# Exploring a minibinder's interface with a HicB-like antitoxin

The target is a HicB-like antitoxin domain-containing protein from unclassified Candidatus Melainabacteria.

Target sequence, possibly a single domain: MKNNKKQKVEEYLDLPYSFIVTPEEDNNKIYYVCRIAELPGCLSHGKTPVEAQKNIKDAMYDWIESALVDGYEIPKPLTESEKRITLRIPGTLETKIKLQAKNENKSLNQFIVDKLRYA

Starting minibinder: PSLEEKKKRYKAFLDENKDPESEPYKQELKKLIDSVEDKEKLNDAFGPLGANAKSILGLKLMIRSAKEQLQ

Computed backbone of the complex, before any changes:
């Protein structure tokens, strides 16, 4: 038996999709909704922002699996227009993250962006 | 699949949720599904259904999201 569909779904889960977390209110209780910007209708919720973010992986899995079954085109993560920002970081931290980026075969910029995206 | 066939699939998926407390929300979603006039609008409003159909809060979120998309 082959798990080709599961493996293909997991390949999409590794892509750098954009997470959006917003507070919502229901019956005078605050909860949090996590959405994937590129995947319409892919959302999860939780009592905390962290819980909502943890739950989005299951929602993404179901979203992508259903799309593959139906032949629905799966959007790729949006390529952002790059914005230039200036960061002031300690020199020892710069040295550390440069080494970590090299070990992962990533540019420093890519390493930083990935750490912020997947935190 | 045709528009009507896809609507049937969505409704069948909603009915996999057996929780009686979910029933009013499932019925509201079915009304929204039935109001859609073409397949592109259906895909834009609902996408593939997923884990959110399994909870009352998830169903409420789907209703809100669909209403926003359908304007």
């Amino acid at each position: 038996m082959k798990n080709n569909k599961k493996q293909k779904v997991e390949e999409y889960l590794d892509l750098p999709y954009s997470f959006i977390v917003t507070p919502e209110e229901d019956n005078n209780k605050i909860y949090y909704v996590c959405r994937i910007a590129e995947l319409p209708g892919c959302l999860s919720h939780g009592k905390t922002p962290v819980e909502a973010q943890k739950n989005i992986k299951d929602a993404m899995y179901d979203w992508i699996e259903s799309a593959l079954v139906d032949g629905y085109e799966i959007p790729k993560p949006l390529t952002e227009s790059e914005k230039r920002i200036t960061l002031r970081i300690p020199g020892t931290l710069e040295t550390k993250i440069k080494l970590q980026a090299k070990n992962e075969n990533k540019s420093l910029n890519q390493f930083i962006v990935d750490k912020l995206r997947y935190a | 699949p045709s528009l009507e066939e896809k609507k049937k699939r969505y409704k069948a998926f909603l009915d996999e949720n057996k929780d009686p407390e979910s029933e009013p929300y499932k019925q509201e979603l079915k009304k929204l599904i039935d109001s859609v006039e073409d397949k592109e609008k259906l895909n834009d409003a609902f996408g593939p259904l997923g884990a959110n159909a399994k909870s009352i809060l998830g169903l409420k979120l789907m209703i809100r999201s669909a209403k926003e998309q359908l304007q």

None of these binders has been made or tested, so every structure and binding effect here is a computed prediction.

## Helix 4 and the N-terminus

Round 1: What does K60R, in the binder's helix 4, do?

Prediction: It is predicted to strengthen binding greatly, and this design becomes the parent, on which further mutations are made. Both lysine and arginine form a salt bridge with target Asp26, but arginine's broad guanidinium group may meet the carboxylate more favorably. Gains elsewhere may also contribute: binder Pro1 rests against target Asp70, binder Asp44 makes a backbone hydrogen bond with target Gly41, and binder Arg64 hydrogen-bonds to target Tyr31.

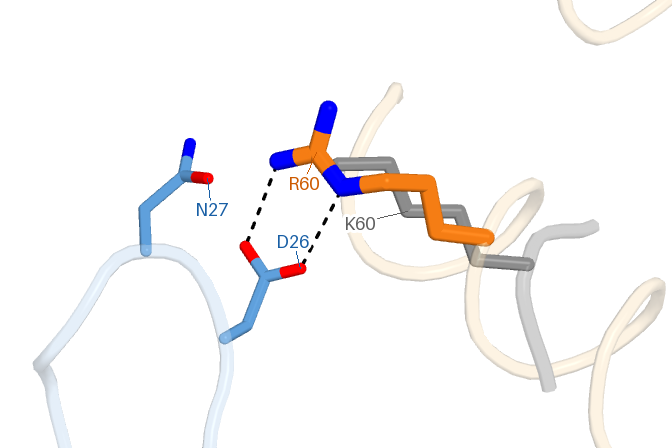
K60R beside target Asp26 and Asn27, with the old side chain gray, the new one orange and target residues blue. Throughout, dashed lines are the polar contacts of just the one model drawn; the text counts only contacts that most of the models share.

Round 2: How does P1M, at the binder's N-terminus, fare?

Prediction: The variant is predicted to bind worse, so proline stays. Its compact ring lies against target Asp70, which the flexible methionine only grazes. That looser contact may account for the loss in this parent.

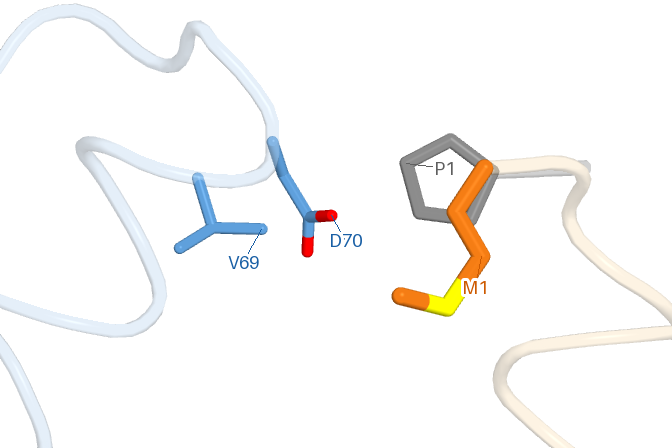
P1M with target Val69 and Asp70.

## Along helix 3

Round 3: What follows from F46N in helix 3?

Prediction: Binding is predicted to weaken sharply, and the parent stands. Binder Phe46 only brushes target Gly41, yet the asparagine variant has no reliable bound arrangement. So small a contact does not explain the result; perhaps the aromatic ring supports the binder's own fold.

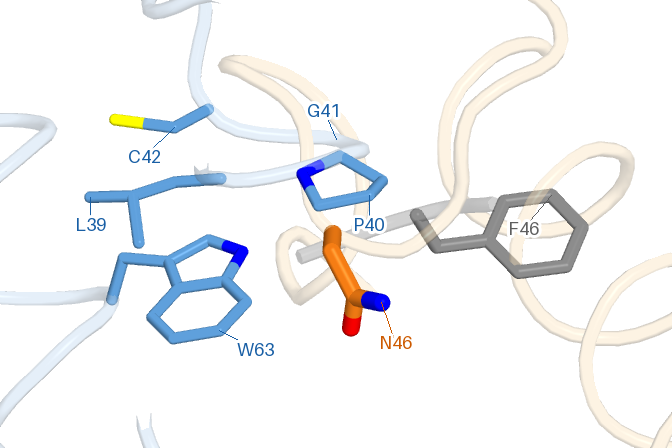
F46N overlaid on the parent's pose, with target Leu39, Pro40, Gly41, Cys42 and Trp63.

Round 4: What about N52A, further along the helix?

Prediction: This design is predicted to bind far worse and is set aside. Binder Asn52 hydrogen-bonds to the backbone of Leu43, in a target strand. Alanine's methyl group cannot make that bond, which may be why the variant cannot be placed with confidence.

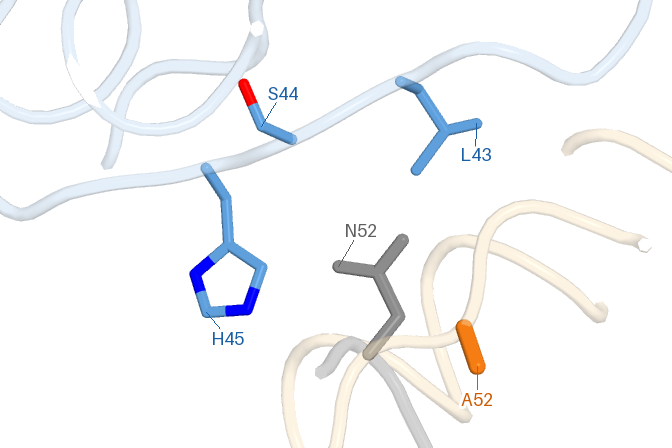
N52A beside target Leu43, Ser44 and His45.

Round 5: How does a longer side chain, N52M, compare with the parent?

Prediction: It too is predicted to weaken binding greatly, so asparagine remains. Methionine offers reach but no amide to bond with the backbone of target Leu43, and the binder's placement is again uncertain. Chemistry seems to matter here more than simply filling space.

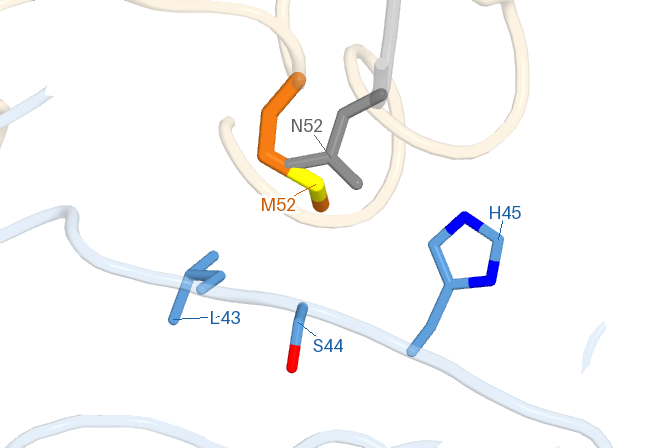
N52M beside target Leu43, Ser44 and His45.

## Helix 4 and the target's strands

Round 6: What happens with L57K in helix 4?

Prediction: The lysine variant is predicted to bind much worse and is dropped. Binder Leu57 nestles against target Asp26, Tyr31 and His45, whereas lysine yields no dependable complex. Despite the nearby acid, the two rings probably suit a branched, nonpolar neighbor better than a charged one.

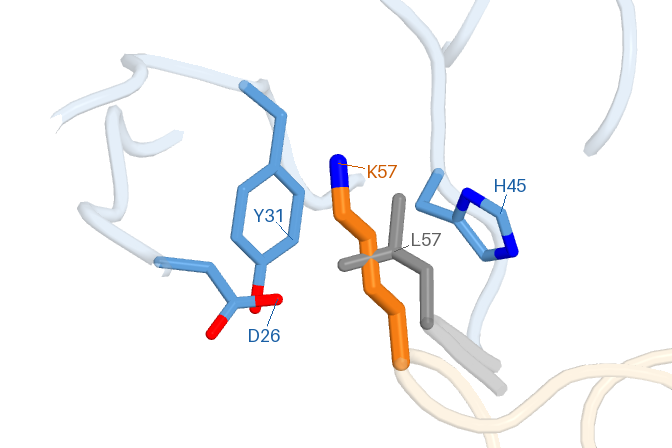
L57K among target Asp26, Tyr31 and His45.

Round 7: And L61N, one turn along?

Prediction: This mutation is predicted to weaken binding severely, leaving the parent in place. Binder Leu61 covers target Val33, Leu43 and His45. With asparagine, no clear binding mode emerges, plausibly because a polar amide is costly to bury against this largely hydrophobic patch.

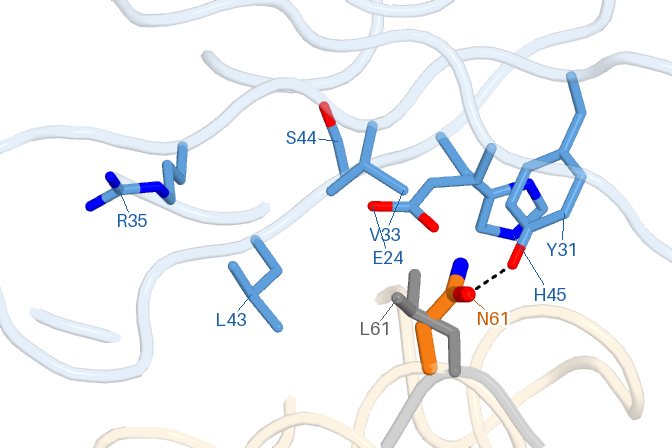
L61N with nearby target residues, including Val33, Leu43 and His45.

## Helix 3 and target Tyr72

Round 8: What does K39L/G47A/N52L, all in helix 3, do?

Prediction: The trio is predicted to bind far worse and is not kept. Binder Leu39 contacts target Tyr72 without Lys39's backbone hydrogen bond. Binder Ala47 leans on target Trp63, which glycine hardly reached, and Leu52 trades the bond to target Leu43 for packing against Leu43 and His45.

Elsewhere, binder Asn43 gains a hydrogen bond to target Ser66, while binder Asp44 and Pro48 lose contacts. The result fits the earlier substitutions at position 52, but no single mutation can be blamed.

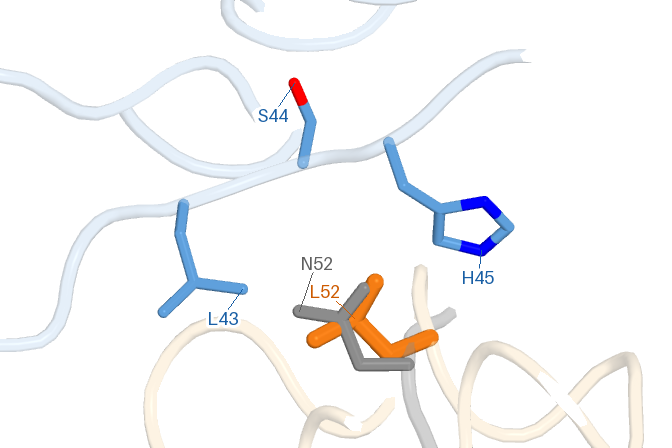
N52L beside target Leu43, Ser44 and His45.

Round 9: How does K39M fare alone?

Prediction: It is predicted to weaken binding markedly, so Lys39 stays. Like leucine, methionine sits against target Tyr72 without the backbone hydrogen bond, and binder Asn43 loses its contact with that ring. Since methionine has the same backbone atoms as lysine, the side chain probably acts by shifting how the helix sits.

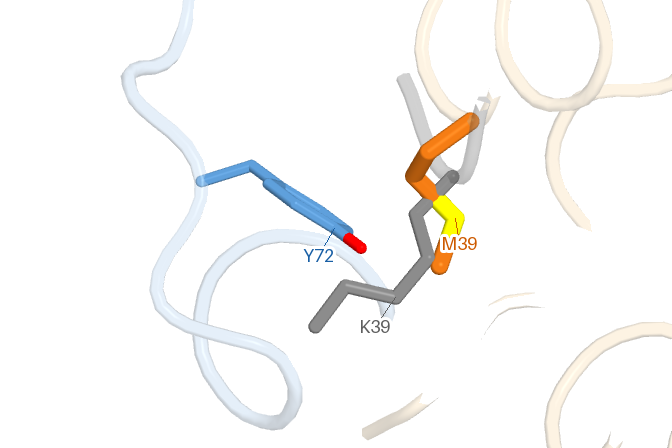
K39M next to target Tyr72.

## Across helices 2, 3 and 4

Round 10: What comes of R64Y in helix 4?

Prediction: The variant is predicted to bind better and becomes the parent. Binder Arg64's salt bridge with target Glu24 and hydrogen bond to Tyr31 disappear, and tyrosine merely skims target Arg35.

The benefit may lie in a rearrangement elsewhere. Binder Tyr10 and Asn43 now hydrogen-bond to target Ser66, and Asn43 also bonds to the backbone of target Ala67. In exchange, binder Asp44 lets go of target Gly41, and binder Pro48 leaves target Asp62 and Trp63.

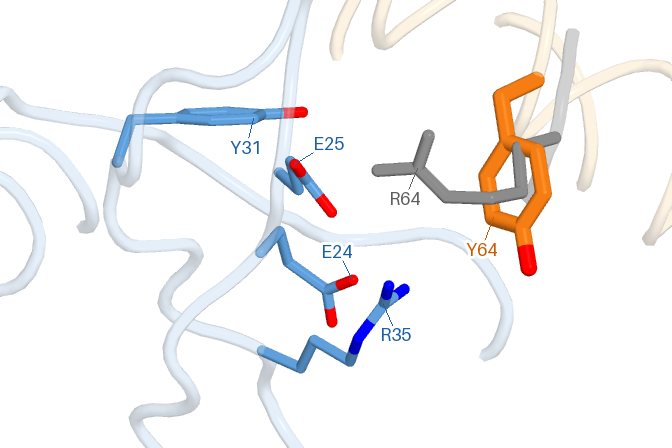
R64Y with target Glu24, Glu25, Tyr31 and Arg35.

Round 11: What is the effect of P48S in helix 3?

Prediction: Binding is predicted to weaken greatly, and this variant is discarded. Binder Pro48 fits against target Gly41 and Ala59, while the serine design has no trustworthy bound structure. In this parent, proline's packing or rigidity may help seat the helix.

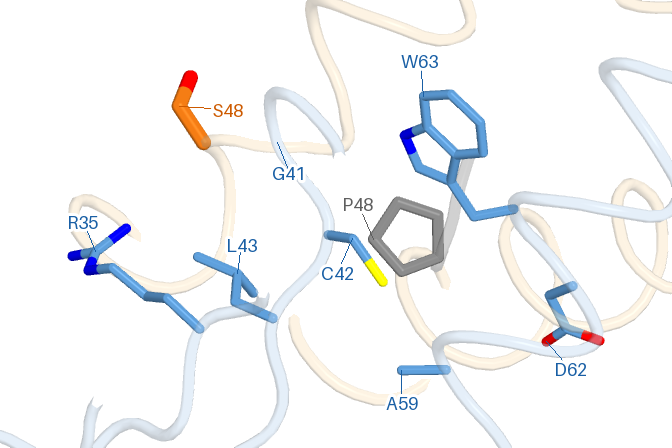
P48S overlaid on the parent's pose, near target residues including Gly41, Leu43 and Ala59.

Round 12: Does S22D, in helix 2, make a difference?

Prediction: The design is predicted to bind about as well as the parent, which is retained. Neither serine nor aspartate keeps a lasting contact with the target, which probably explains the indifference. Binder Lys39 gains packing against target Asp70, while binder Arg60 loses its packing against target Asp26.

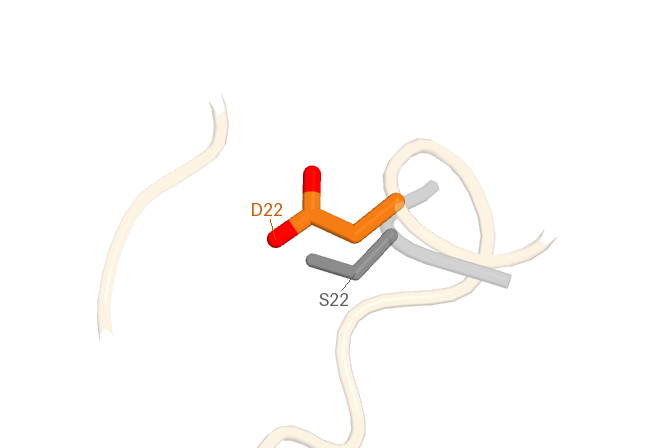
S22D, with no target residue near enough to draw.

Round 13: What does R60M do in helix 4?

Prediction: The methionine variant is predicted to bind worse, so arginine remains. Binder Arg60 both lies against target Asp26 and forms a salt bridge with it. Methionine is long but neutral and scarcely meets the acid, suggesting that charge holds this contact together.

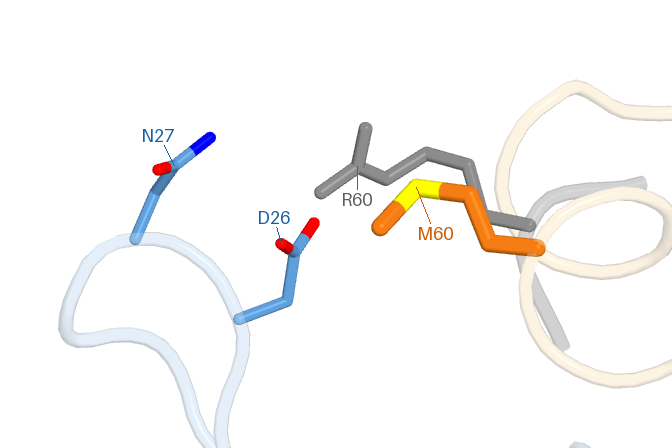
R60M beside target Asp26 and Asn27.

Round 14: How does P1M/N52S/R60K, spanning the N-terminus and helices 3 and 4, fare?

Prediction: The combination is predicted to weaken binding sharply and is dropped. Binder Met1 only grazes target Val69 and Asp70, where proline rested on Val69. Binder Ser52 loses asparagine's hydrogen bonds to target Leu43 and His45, perhaps because it is too short. Binder Lys60 keeps the salt bridge with target Asp26 but not the packing. Their separate shares are unknown.

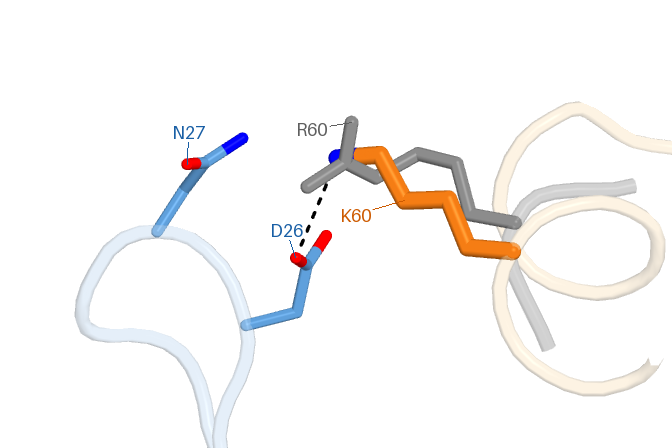
R60K beside target Asp26 and Asn27.

## Around target Ser66

Round 15: What happens with N43W in helix 3?

Prediction: This variant is predicted to bind much worse, and Asn43 stays. The asparagine hydrogen-bonds to target Ser66 and the Ala67 backbone while fitting against Ala67 and Tyr72. Tryptophan leaves the binder's position unresolved, probably because its bulky ring can neither fit nor reproduce those bonds.

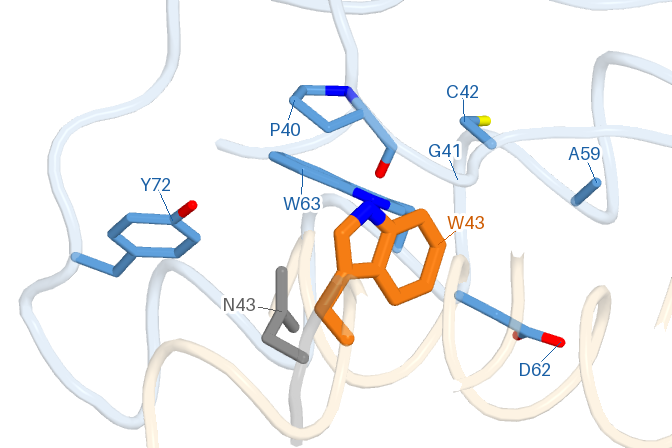
N43W overlaid on the parent's pose, with target residues including Pro40, Trp63 and Tyr72.

Round 16: What about P1M/Y10F/P48S, in the N-terminus and helices 1 and 3?

Prediction: Together they are predicted to strengthen binding, and all three enter the parent. Binder Met1 preserves the contact with target Val69, while Phe10, lacking tyrosine's hydroxyl, loses the bond to target Ser66. Binder Ser48 still meets target Ala59 and now hydrogen-bonds to the Gly41 backbone. Elsewhere, binder Lys6 bonds to the backbone of target Ser66, and binder Lys39 gains a salt bridge with target Asp70 and packing against Tyr72.

P1M and P48S were each predicted to weaken binding alone, so their effects appear to depend on context, and no one mutation earns the credit.

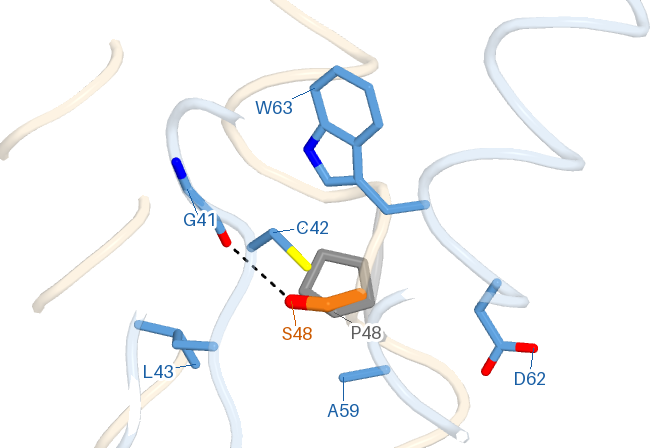
P48S with target residues including Gly41, Leu43 and Ala59.

## The target's acidic side chains

Round 17: What does E40K/A51V/R60S, in helices 3 and 4, do?

Prediction: The design is predicted to bind worse, so the parent holds. Binder Lys40 keeps glutamate's backbone bond and packing with target Tyr72. The bulkier Val51 still contacts target Asp58 and Ala59 but lacks alanine's backbone bond to Asp62, and Ser60 gives up the salt bridge with target Asp26.

Among other shifts, binder Ser48 gains a bond to target Leu43, and binder Ser55 loses one to target His45. The missing charge at position 60 is a plausible contributor, though it is not isolated here.

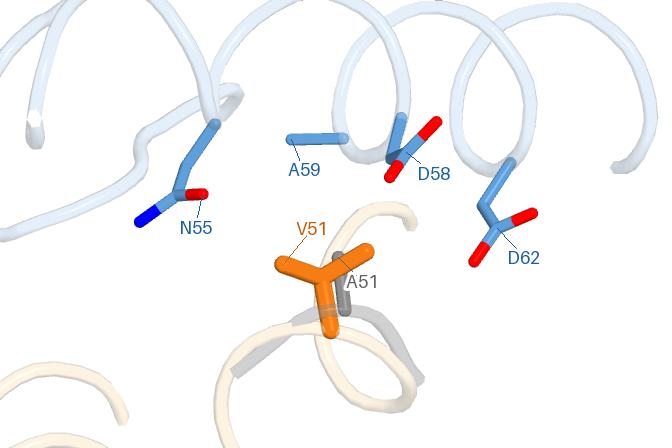
A51V with target Asn55, Asp58, Ala59 and Asp62.

Round 18: How does E40P/R60E/Q69A, in the same helices, fare?

Prediction: These mutations are predicted to weaken binding and are not kept. Binder Pro40 still touches target Tyr72 but loses the backbone hydrogen bond, possibly because proline has no amide hydrogen. Binder Glu60 puts a negative charge beside target Asp26 in place of a salt bridge, and Ala69 loses glutamine's contact with target Gly41. Binder Asn52 also parts from target His45. Any of these could contribute.

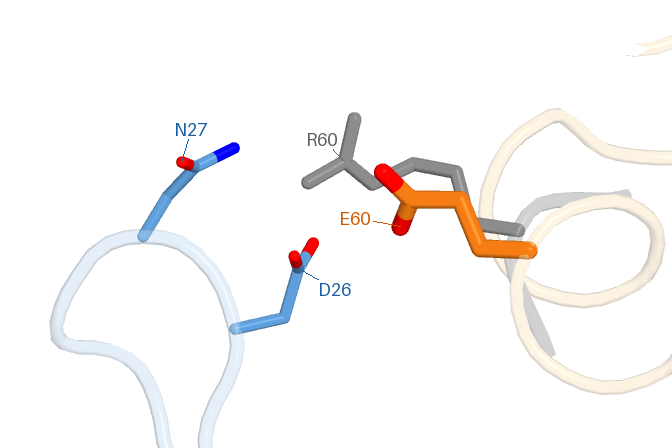
R60E beside target Asp26 and Asn27.

## The whole interface

The best design is the round 16 parent, P1M/Y10F/P48S/K60R/R64Y relative to the start. It is predicted to bind far better than the starting minibinder, with a confidently modelled interface.

Its sequence: MSLEEKKKRFKAFLDENKDPESEPYKQELKKLIDSVEDKEKLNDAFGSLGANAKSILGLRLMIYSAKEQLQ

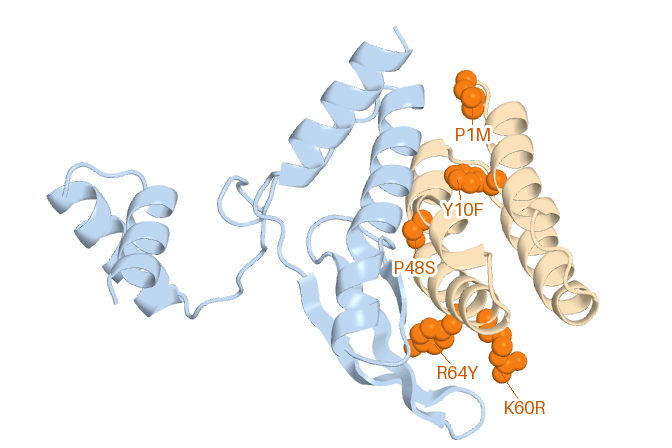
The whole complex, with the target pale blue, the binder pale orange and side chains that differ from the start as orange spheres.

Against the target's strands, the predictions favor nonpolar side chains, binder Leu57 and Leu61, over target Tyr31, Val33, Leu43 and His45. Beside them, they favor a positive charge at position 60, preferably arginine, facing target Asp26.

In helix 3, they favor compact amides: Asn43 for target Ser66 and Ala67, and Asn52 for target Leu43 and His45. Binder Lys39 suits target Asp70 and Tyr72, and binder Phe46 appears worth keeping despite its slight contact. Tyrosine is preferred to arginine at position 64, while Ser48 is favored only in the company of Met1 and Phe10.

The predictions argue against making either leucine polar, replacing either asparagine with a nonpolar side chain, removing the charge at position 39, and neutralizing or reversing the charge at position 60.